Design review of a minibinder against L-2-amino-thiazoline-4-carboxylic acid hydrolase from Bacillota

Target sequence: MAYNELFALAFVAPYLASGKRIPPQTIQEMMRRSLYHIKWYFARTDLNTDRGKAENKKSIMKYVKWYTPEKERQYPTSFKVDLVGQPYEGACYYRITRCPVCAYAEKLGVSELMPLFCELDEVMIALQRGVLHRTQTIAGGGDCCDYFITGGKA

Starting binder sequence: MDFGNMSKKEAIKLIIAMFKQMYKDLLDVVDKNFKDSKDPDDDDDKDWEKIIDNYVKQFDKIFKKVKKLL

Computed backbone of the complex, before any changes:
């Protein structure tokens, strides 16, 4: 779980080190290139298959199962995942209603990076042979991040 | 951003690979701005050189915060 935060927040370091002189779009491209460098990891999952969809659901269910009232007190900025209103079975539709990366970016004064980082979710899903149909993000001012994911062969 | 189901060993391997690529790209950005600075402002080249020196400090600060979440 904390690894997701590390992957995103590590690209804040060169941005801050430059005094924000490196443009946000350049930071996004650096992150995009790093994701392509590890594309072999994502390619292990094929979102066109029942197994690939099940792996996605398993990953998302870890957030749901981890969350307790005790964890809420200890980790008030942690991911919250909402499965209400599932139009499809499995983990191909979910909402993130609280994002720790957004919270840390605000604390670090770099919220302008967040929309660009969120765009890279499309790359990660595409490397798994899927398509992301997201209409809003918390970073973009929405109430949630709504993840609707289909296989790319549709 | 969800990297899916990964072991601790896999996460370390992926983190190292991504950071190596990030560092290479940072050096390319600094080199381009050093060579391509046509601005009459006199200190651009020195400022870009300092970015590399400061990168390690900023990275270490971010990494320590995330490490407490592991």
């Amino acid at each position: 779980m904390a690894y997701n935060e590390l992957f995103a927040l590590a690209f804040v370091a060169p941005y801050l080190a430059s005094g924000k002189r490196i443009p946000p779009q350049t930071i996004q491209e650096m992150m995009r290139r790093s994701l392509y460098h590890i594309k072999w990891y994502f390619a292990r999952t094929d979102l066109n298959t029942d197994r690939g969809k099940a792996e996605n659901k398993k990953s998302i269910m870890k957030y749901v199962k981890w969350y307790t009232p005790e964890k809420e007190r200890q980790y008030p900025t942690s991911f919250k995942v909402d499965l209400v209103g599932q139009p499809y079975e499995g983990a191909c539709y979910y909402r993130i209603t609280r994002c720790p990366v957004c919270a840390y970016a605000e604390k670090l004064g770099v919220s302008e990076l967040m929309p660009l980082f969120c765009e890279l979710d499309e790359v990660m899903i595409a490397l798994q042979r899927g398509v992301l149909h997201r209409t809003q993000t918390i970073a973009g001012g929405g109430d949630c991040c709504d993840y609707f994911i289909t296989g790319g062969k549709a | 951003m969800d990297f899916g189901n990964m072991s601790k060993k896999e996460a370390i391997k992926l983190i190292i690979a991504m950071f190596k690529q990030m560092y290479k790209d940072l050096l390319d950005v600094v080199d381009k701005n050093f060579k391509d600075s046509k601005d009459p402002d006199d200190d651009d080249d020195k400022d870009w050189e300092k970015i590399i020196d400061n990168y390690v400090k900023q990275f270490d600060k971010i990494f320590k915060k995330v490490k407490k979440l592991l």

All structures and changes in binding described here were predicted by a computational model, and none was measured.

(1) The first variant changed the starting binder by p.Phe3Tyr, p.Gln21Leu and p.Asp25Asn. Phe3, in the N-terminal loop, had rested against target Phe7, Leu35, Phe42 and Met124. In helix 1, Gln21 had touched target Arg33, Ser34 and His37, and Asp25 had formed a salt bridge with that arginine. The variant was predicted to bind much worse, with no reliable pose. Putting a hydroxyl among hydrophobic residues and removing the salt bridge were both plausible causes. The starting design remained the parent.

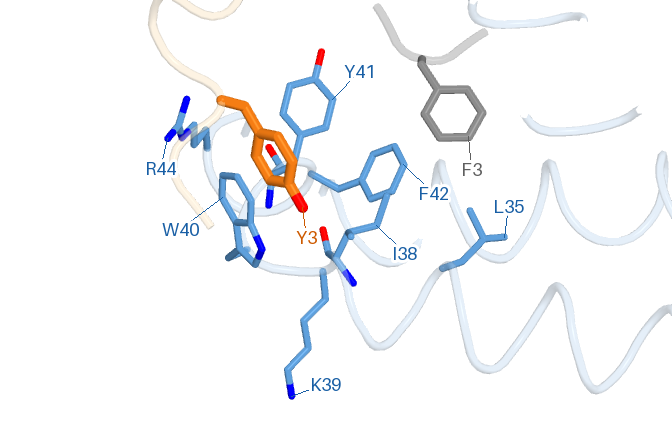
Binder p.Phe3Tyr overlaid on the parent's pose near target Leu35, Tyr41 and Phe42, with the old side chain gray, the new one orange and target residues blue. Dashes in these pictures mark polar contacts in a single prediction; the text follows the consensus of the predictions, so the two can differ.

(2) This variant combined p.Phe3Ser, p.Leu14Ile and p.Ile51Lys. Besides the Phe3 contacts, the parent had Leu14 of helix 1 against target Phe7, Ile38, Trp40 and Tyr41, and Ile51 of helix 2 against target Ala17 and Ser18. Together the changes were predicted to impair binding severely, and no dependable complex emerged. Serine probably left the aromatic ring's space empty, although the altered branching at 14 or the charge at 51 could also have mattered.

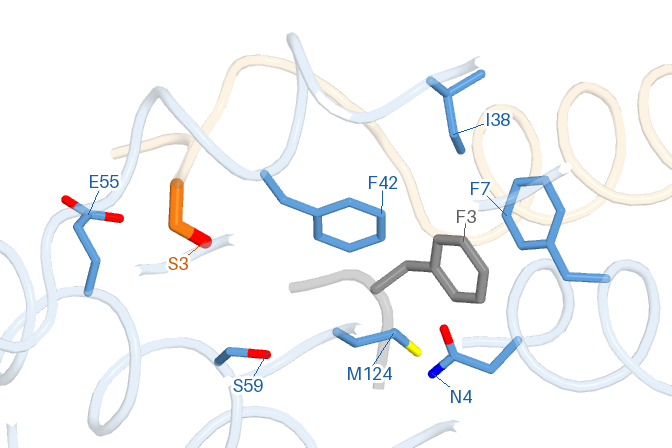
Binder p.Phe3Ser overlaid on the parent's pose near target Phe7, Phe42 and Met124.

(3) Both p.Asn54Pro and p.Phe59Ile fell in helix 2. Asn54 had hydrogen-bonded to the backbone of target Ala17, while Phe59 had only grazed target Ala10 and Ala13. The result was a far poorer predicted binder that could not be placed with confidence. Proline lacks the amide hydrogen needed within a helix, making it the likelier cause.

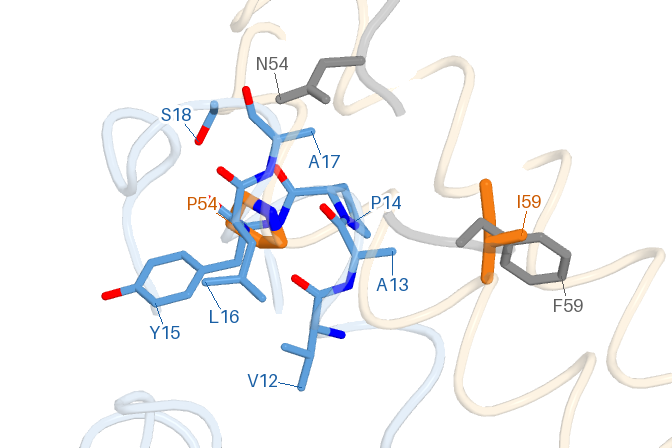
Binder p.Asn54Pro and p.Phe59Ile overlaid on the parent's pose beside target Ala13, Pro14 and Ala17.

(4) The changes were p.Asp2Met, p.Gly4Arg and p.Phe63Leu. In the N-terminal loop, Asp2 had hydrogen-bonded to target Ser59, and Gly4 had made little contact. Phe63, in helix 2, had touched target Leu6. Predicted binding was essentially unchanged, so the parent was kept. Met2 reached a pocket of target Tyr63, Phe79, Val81, Tyr94 and Ile96, Arg4 hydrogen-bonded to target Thr45 and Gln128, and Leu63 kept its predecessor's contact. These gains may have been offset by binder Phe3 losing its contact with target Leu35 and its backbone bond to Tyr41.

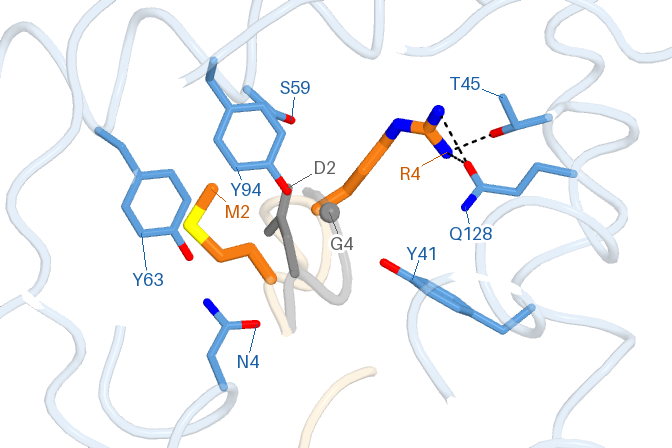
Binder p.Asp2Met and p.Gly4Arg with target Thr45, Tyr63, Tyr94 and Gln128.

(5) Here p.Phe3Asp accompanied p.Leu69His. Phe3 had occupied its hydrophobic site by target Phe7 and Phe42, and Leu69, in the C-terminal tail, had touched target Ala2 and Tyr104. The pair was predicted to weaken binding greatly and gave no trustworthy pose. Burying a carboxylate in place of the ring would be costly, though the histidine's share was unknown.

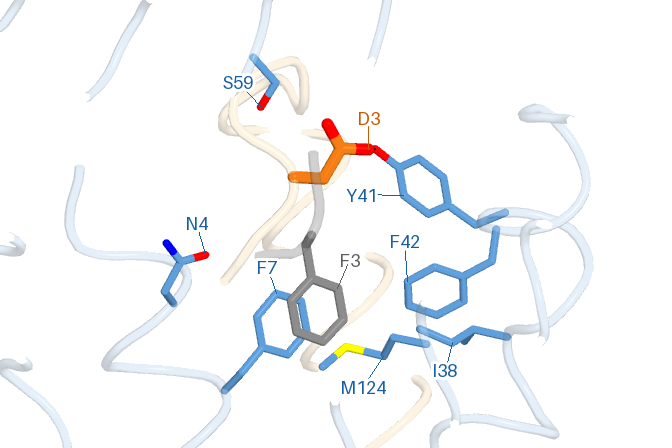
Binder p.Phe3Asp near target Phe7, Tyr41, Phe42 and Met124.

(6) This variant carried p.Asn5Lys and p.Phe19Trp. The loop residue Asn5 had hydrogen-bonded to target Tyr41, Glu55 and Lys62, and Phe19 of helix 1 had lain against target Leu6 and Ala10. It was predicted to bind worse. Lys5 traded those bonds for one to target Thr45, while Trp19 added no new partners. Binder Phe3 also lost target Leu35 and Met124, suggesting that the loop had been unseated.

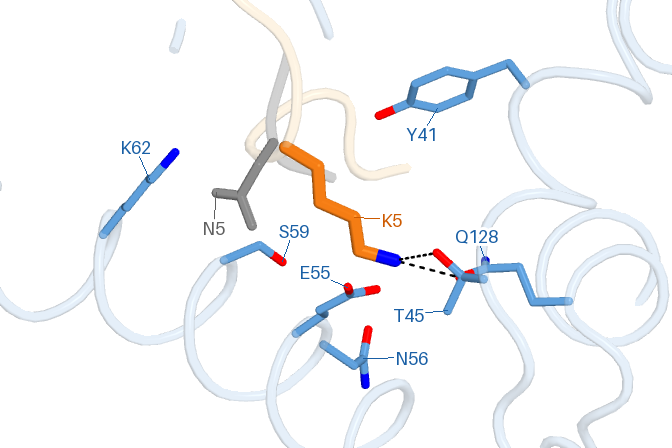
Binder p.Asn5Lys with target Tyr41, Thr45, Glu55 and Lys62.

(7) Helix 1 received p.Phe19Tyr, p.Met22Asn and p.Val29Ser. Phe19 had touched target Leu6 and Ala10, Met22 had covered target Ala10, Phe11 and Pro14, and Val29 had met target Ile22. The set was predicted to impair binding severely, leaving the pose uncertain. Each change added polarity against a nonpolar surface, where the new groups would probably shed water without finding hydrogen-bond partners.

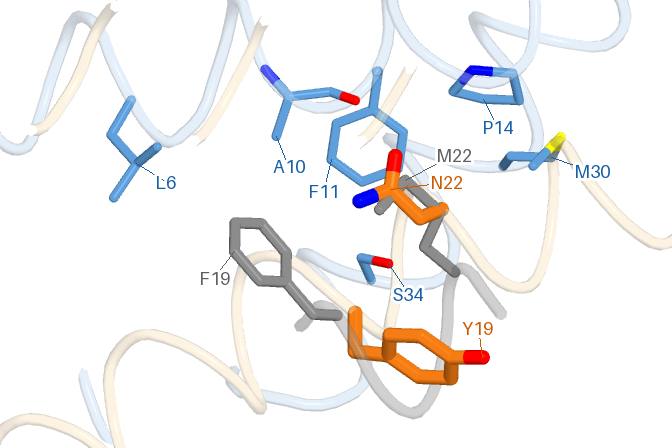
Binder p.Met22Asn and p.Phe19Tyr overlaid on the parent's pose near target Leu6, Ala10, Phe11 and Pro14.

(8) Next came p.Ala17Leu in helix 1, with p.Gln58Leu and p.Lys65Met in helix 2. Ala17 had scarcely reached target His37 and Ile38, Gln58 had lain over target Ala13, Leu16 and Ala17, and Lys65 had no consistent partner. The combination was predicted to improve binding and became the parent. Leu17 packed against target Ile38, Leu58 covered the same patch as the glutamine, and Met65 reached target Tyr104 and Leu108. Fuller burial of nonpolar surface likely explained the gain, although no single change could be credited.

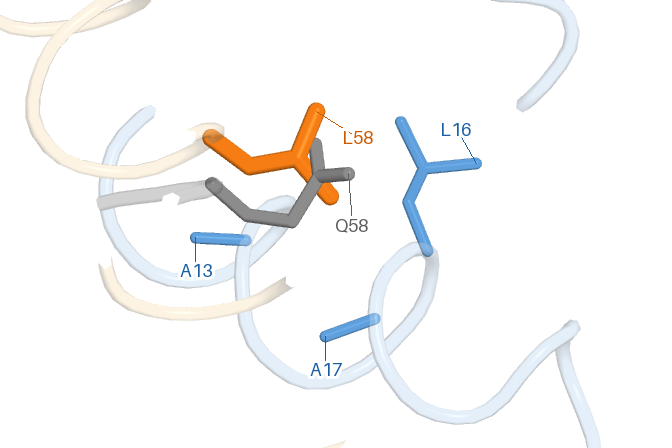
Binder p.Gln58Leu against target Ala13, Leu16 and Ala17.

(9) The new parent received p.Ala11Arg and p.Leu58Pro. Ala11, in helix 1, had sat against target Tyr3, and Leu58 against target Ala13, Leu16 and Ala17. This was a much poorer predicted binder, without a credible pose. Proline probably distorted helix 2, and arginine may have been too large for the space beside the tyrosine.

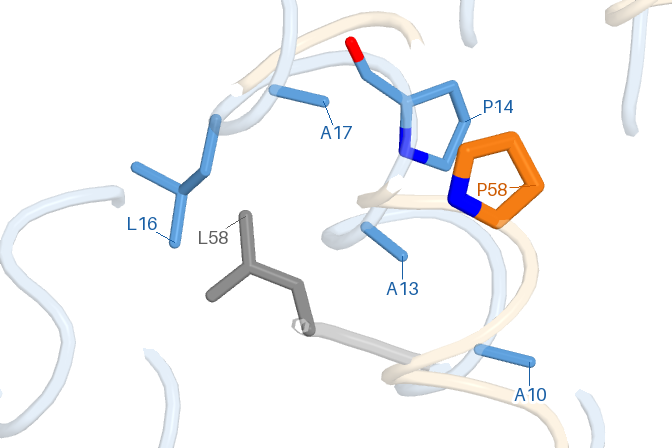
Binder p.Leu58Pro overlaid on the parent's pose near target Ala13, Leu16 and Ala17.

(10) This variant paired p.Met1Trp with p.Asn54Ile. The terminal Met1 had touched target Met31 and Met124, and Asn54 had bonded to the backbone of target Ala17. The changes were predicted to weaken binding. Trp1 nevertheless made broader contact, including target Phe7, Ala8, Leu35 and Leu120, while Ile54 still touched the alanine but could not hydrogen-bond to it. The lost bond or crowding around the indole may have outweighed the added packing.

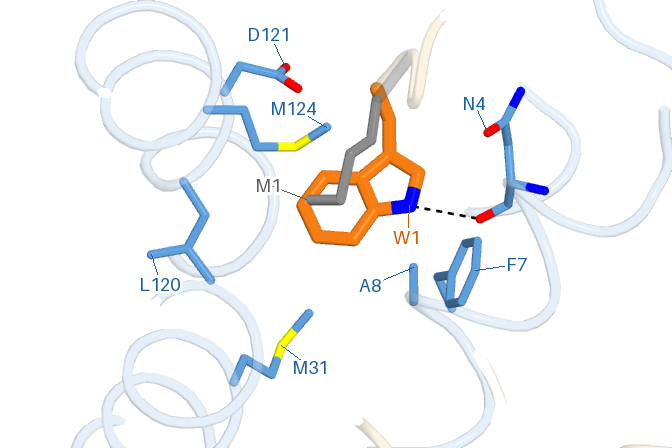
Binder p.Met1Trp among target Phe7, Met31, Leu120 and Met124.

(11) The changes were p.Met6Leu and p.Ala11Leu. Met6, just before helix 1, had touched target Tyr3, Phe7 and Tyr41, and Ala11 had shared that first tyrosine. The variant was predicted to bind far worse. Leu6 kept only target Tyr41, Leu11 still met target Tyr3, and binder Phe3 lost its backbone bond to target Asn4. This junction appeared to need the flexibility of methionine, the small size of alanine, or both.

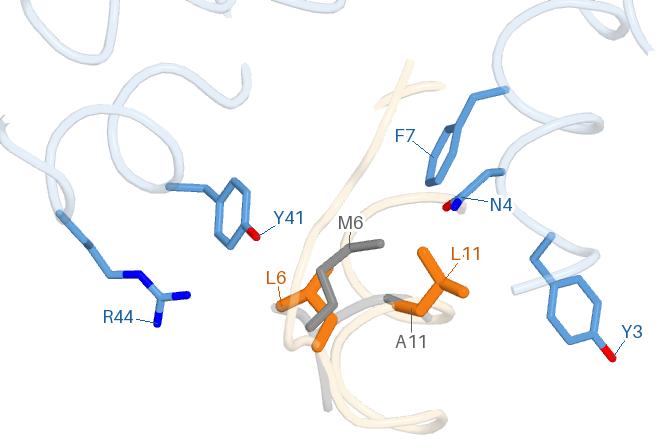
Binder p.Met6Leu and p.Ala11Leu with target Tyr3, Phe7 and Tyr41.

(12) Here p.Asp2Phe was combined with p.Ile51Val. Asp2 had hydrogen-bonded to target Ser59, and Ile51 had touched target Ala17 and Ser18. The variant was a better predicted binder and replaced the parent. Phe2 filled the pocket of target Ile60, Tyr63, Phe79, Val81, Tyr94 and Ile96, while Val51 kept the isoleucine's partners. Binder Leu17 also gained target His37 and Trp40. Phe2 was the likelier source of the gain. Methionine had entered this pocket in variant 4 without net benefit, so a rigid ring may fit it better, though the accompanying changes differed.

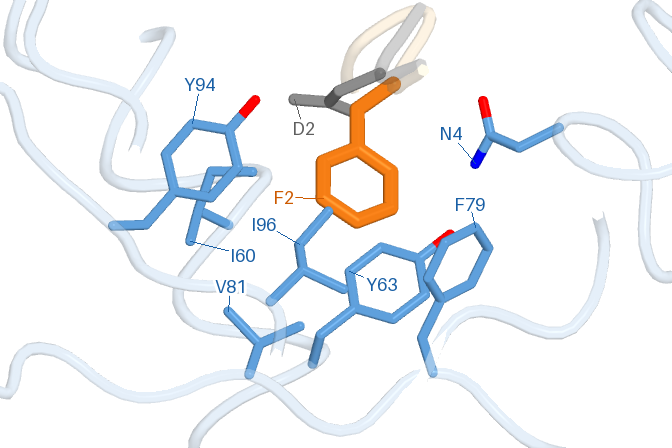
Binder p.Asp2Phe among target Ile60, Tyr63, Phe79, Val81, Tyr94 and Ile96.

(13) This variant introduced p.Phe2Gln and p.Leu69Met. Phe2 had occupied the pocket by target Tyr63 and Tyr94, and Leu69 had touched target Tyr104. The pair was predicted to impair binding. Gln2 left the pocket and only brushed target Asn4, Phe42 and Met124, whereas Met69 kept the tyrosine contact. The vacated pocket was the most likely explanation.

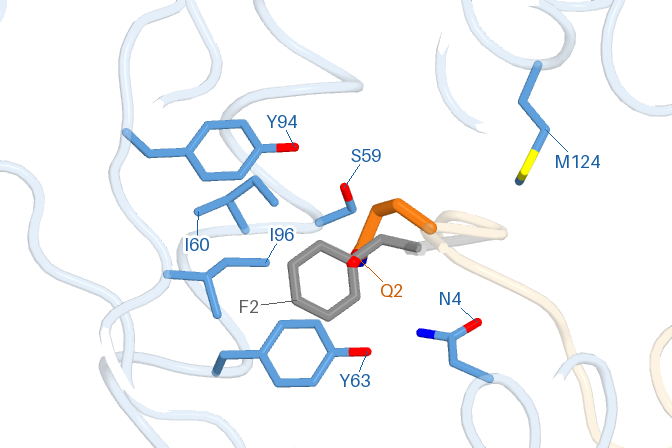
Binder p.Phe2Gln near target Asn4, Tyr63, Tyr94 and Met124.

(14) The changes were p.Leu17Ala, p.Phe59Tyr and p.Phe63Tyr. Leu17 had packed against target His37, Ile38 and Trp40, Phe59 against target Ala10 and Ala13, and Phe63 against target Leu6. They were predicted to weaken binding sharply. Binder Ala17 and Tyr59 hardly reached the target, binder Tyr63 kept its leucine partner, and binder Phe19 lost that same partner. The starting design had tolerated alanine at 17, so the hydroxyls on the hydrophobic face of helix 2 probably added to the cost.

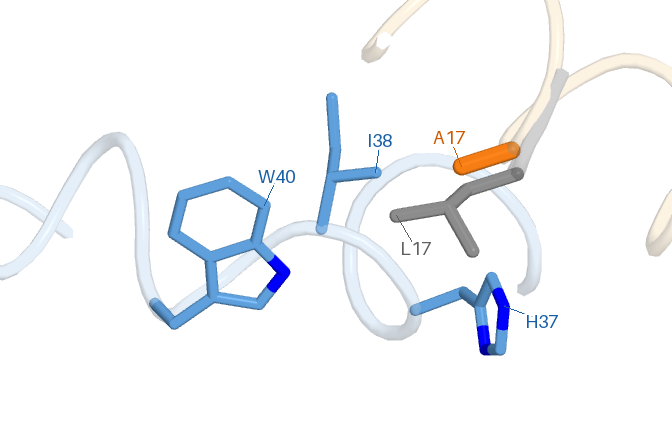
Binder p.Leu17Ala beside target His37, Ile38 and Trp40.

(15) Next were p.Lys8Arg, p.Asp47Pro and p.Tyr55Arg. Lys8, in helix 1, had lightly touched target Tyr3. In helix 2, Asp47 had formed a salt bridge with target Arg21, and Tyr55 had covered target Ala13 and Pro14. The variant was predicted to bind far worse, and no convincing pose was found. Proline removed the bridging charge and probably strained the helix, while Arg55 put a charge where a ring had covered nonpolar residues.

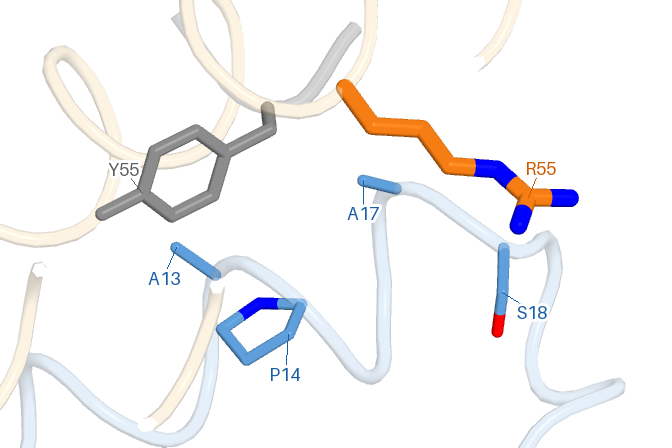
Binder p.Tyr55Arg overlaid on the parent's pose near target Ala13, Pro14 and Ala17.

(16) This variant combined p.Phe2Asp, p.Val51Phe and p.Met65Ile. Phe2 had filled its pocket, Val51 had touched target Ala17 and Ser18, and Met65 had spanned target Tyr104 and Leu108. The outcome was a much poorer predicted binder. Asp2 returned to target Ser59, Phe51 added target Pro14, and Ile65 lost target Leu108. Binder Met6 and Leu14 also lost target Phe7. The empty pocket probably contributed, and the bulk at 51 may have shifted the helices.

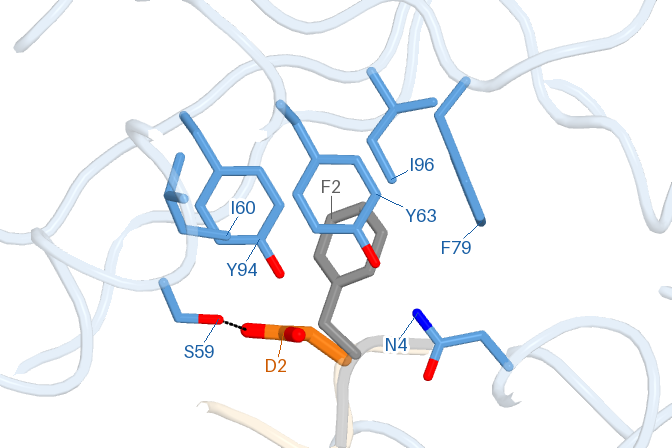
Binder p.Phe2Asp near target Ser59, Tyr63, Phe79 and Tyr94.

(17) The changes were p.Asn5His, p.Phe19Leu and p.Leu69Gln. In this parent, Asn5 had touched target Ser59 and hydrogen-bonded to Lys62, Phe19 had met target Leu6 and Ala10, and Leu69 had rested on target Tyr104. Together they were predicted to strengthen binding, and the variant became the parent. Gln69 lay along the target's Tyr75–Thr77 loop, hydrogen-bonding to both the backbone and side chain of Thr77. His5 made a backbone bond to target Ser59, while Leu19 had little target contact. The glutamine's new polar anchor was a plausible cause, though it was never tested alone.

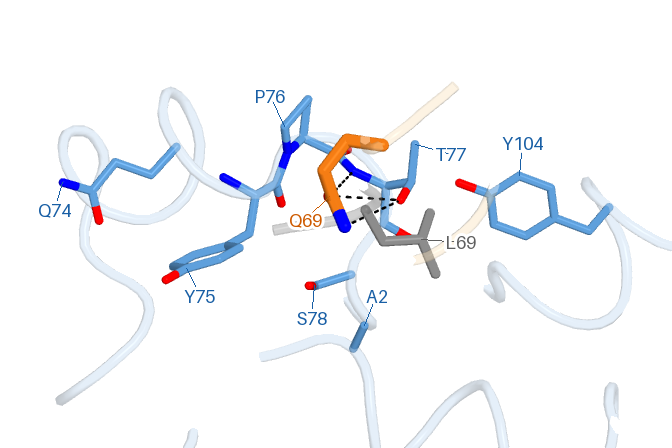
Binder p.Leu69Gln with target Tyr75, Pro76, Thr77 and Tyr104.

(18) This variant carried p.Phe2Tyr, p.Leu17Gly and p.Val29Ala. Phe2 had sat in its pocket, Leu17 against target Ile38 and Trp40, and Val29 against target Ile22. The set was predicted to impair binding greatly, and the parent was retained. Tyr2 moved out toward target Tyr41, Phe42 and Gln128, and binder Met1 shifted to target Phe79 and Ile96. Gly17 barely contacted the target, while Ala29 kept its partner. The pocket may have had no room for a hydroxyl, and glycine probably cost both packing and helix stability.

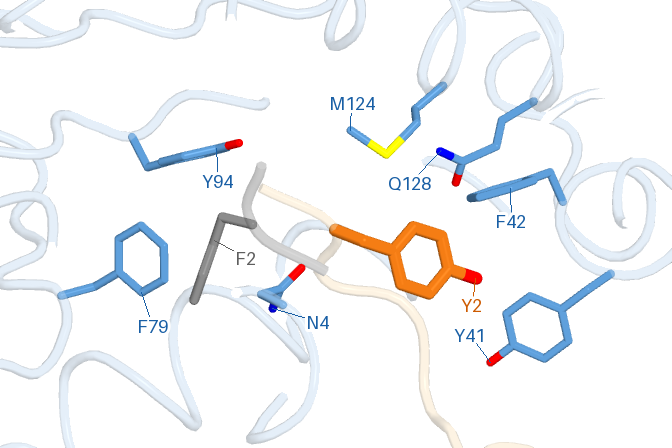
Binder p.Phe2Tyr with target Tyr41, Phe42, Tyr94 and Gln128.

Variant 17 was the best design overall and was predicted to bind far better than the start, with a confidently modelled interface. It carried p.Asp2Phe, p.Asn5His, p.Ala17Leu, p.Phe19Leu, p.Ile51Val, p.Gln58Leu, p.Lys65Met and p.Leu69Gln.

Final binder sequence: MFFGHMSKKEAIKLIILMLKQMYKDLLDVVDKNFKDSKDPDDDDDKDWEKVIDNYVKLFDKIFKMVKKQL

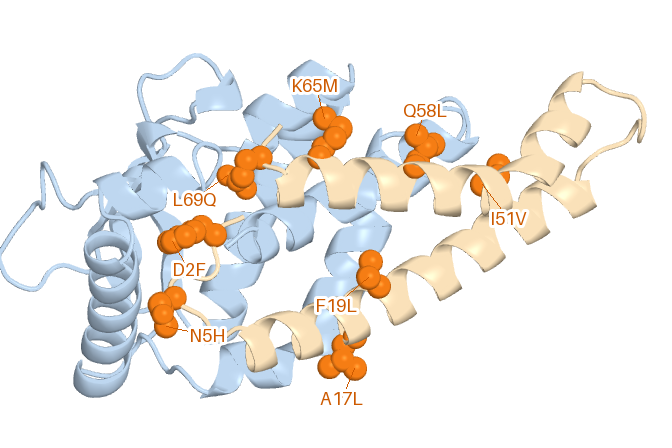
The final complex, with the target pale blue, the binder pale orange and side chains that differ from the start as orange spheres.

The predictions favored a hydrophobic N-terminal anchor, with binder Phe2 in the pocket around target Tyr63, Phe79 and Tyr94, binder Phe3 against target Phe7 and Phe42, and methionines at 1 and 6. Along the helices they favored a small residue at binder position 11, Leu14 and Leu17 against target Ile38 and Trp40, and Met22, Val51, Tyr55 and Leu58 over the target helix bearing Pro14 and Ala17. Binder Met65 suited target Tyr104 and Leu108. Polar residues were favored where they had partners: binder Asp25 with target Arg33, Asp47 with target Arg21, Asn54 with the backbone of target Ala17, and Gln69 with target Thr77.

The predictions disfavored proline in helix 2, polar or charged groups on the hydrophobic face, including tyrosine in place of phenylalanine, and small residues at binder position 17. Extra contacts from a larger side chain did not guarantee better predicted binding. Because every variant combined changes, these preferences remained inferences, best supported at binder positions 2, 3 and 17, where repeated changes pointed the same way.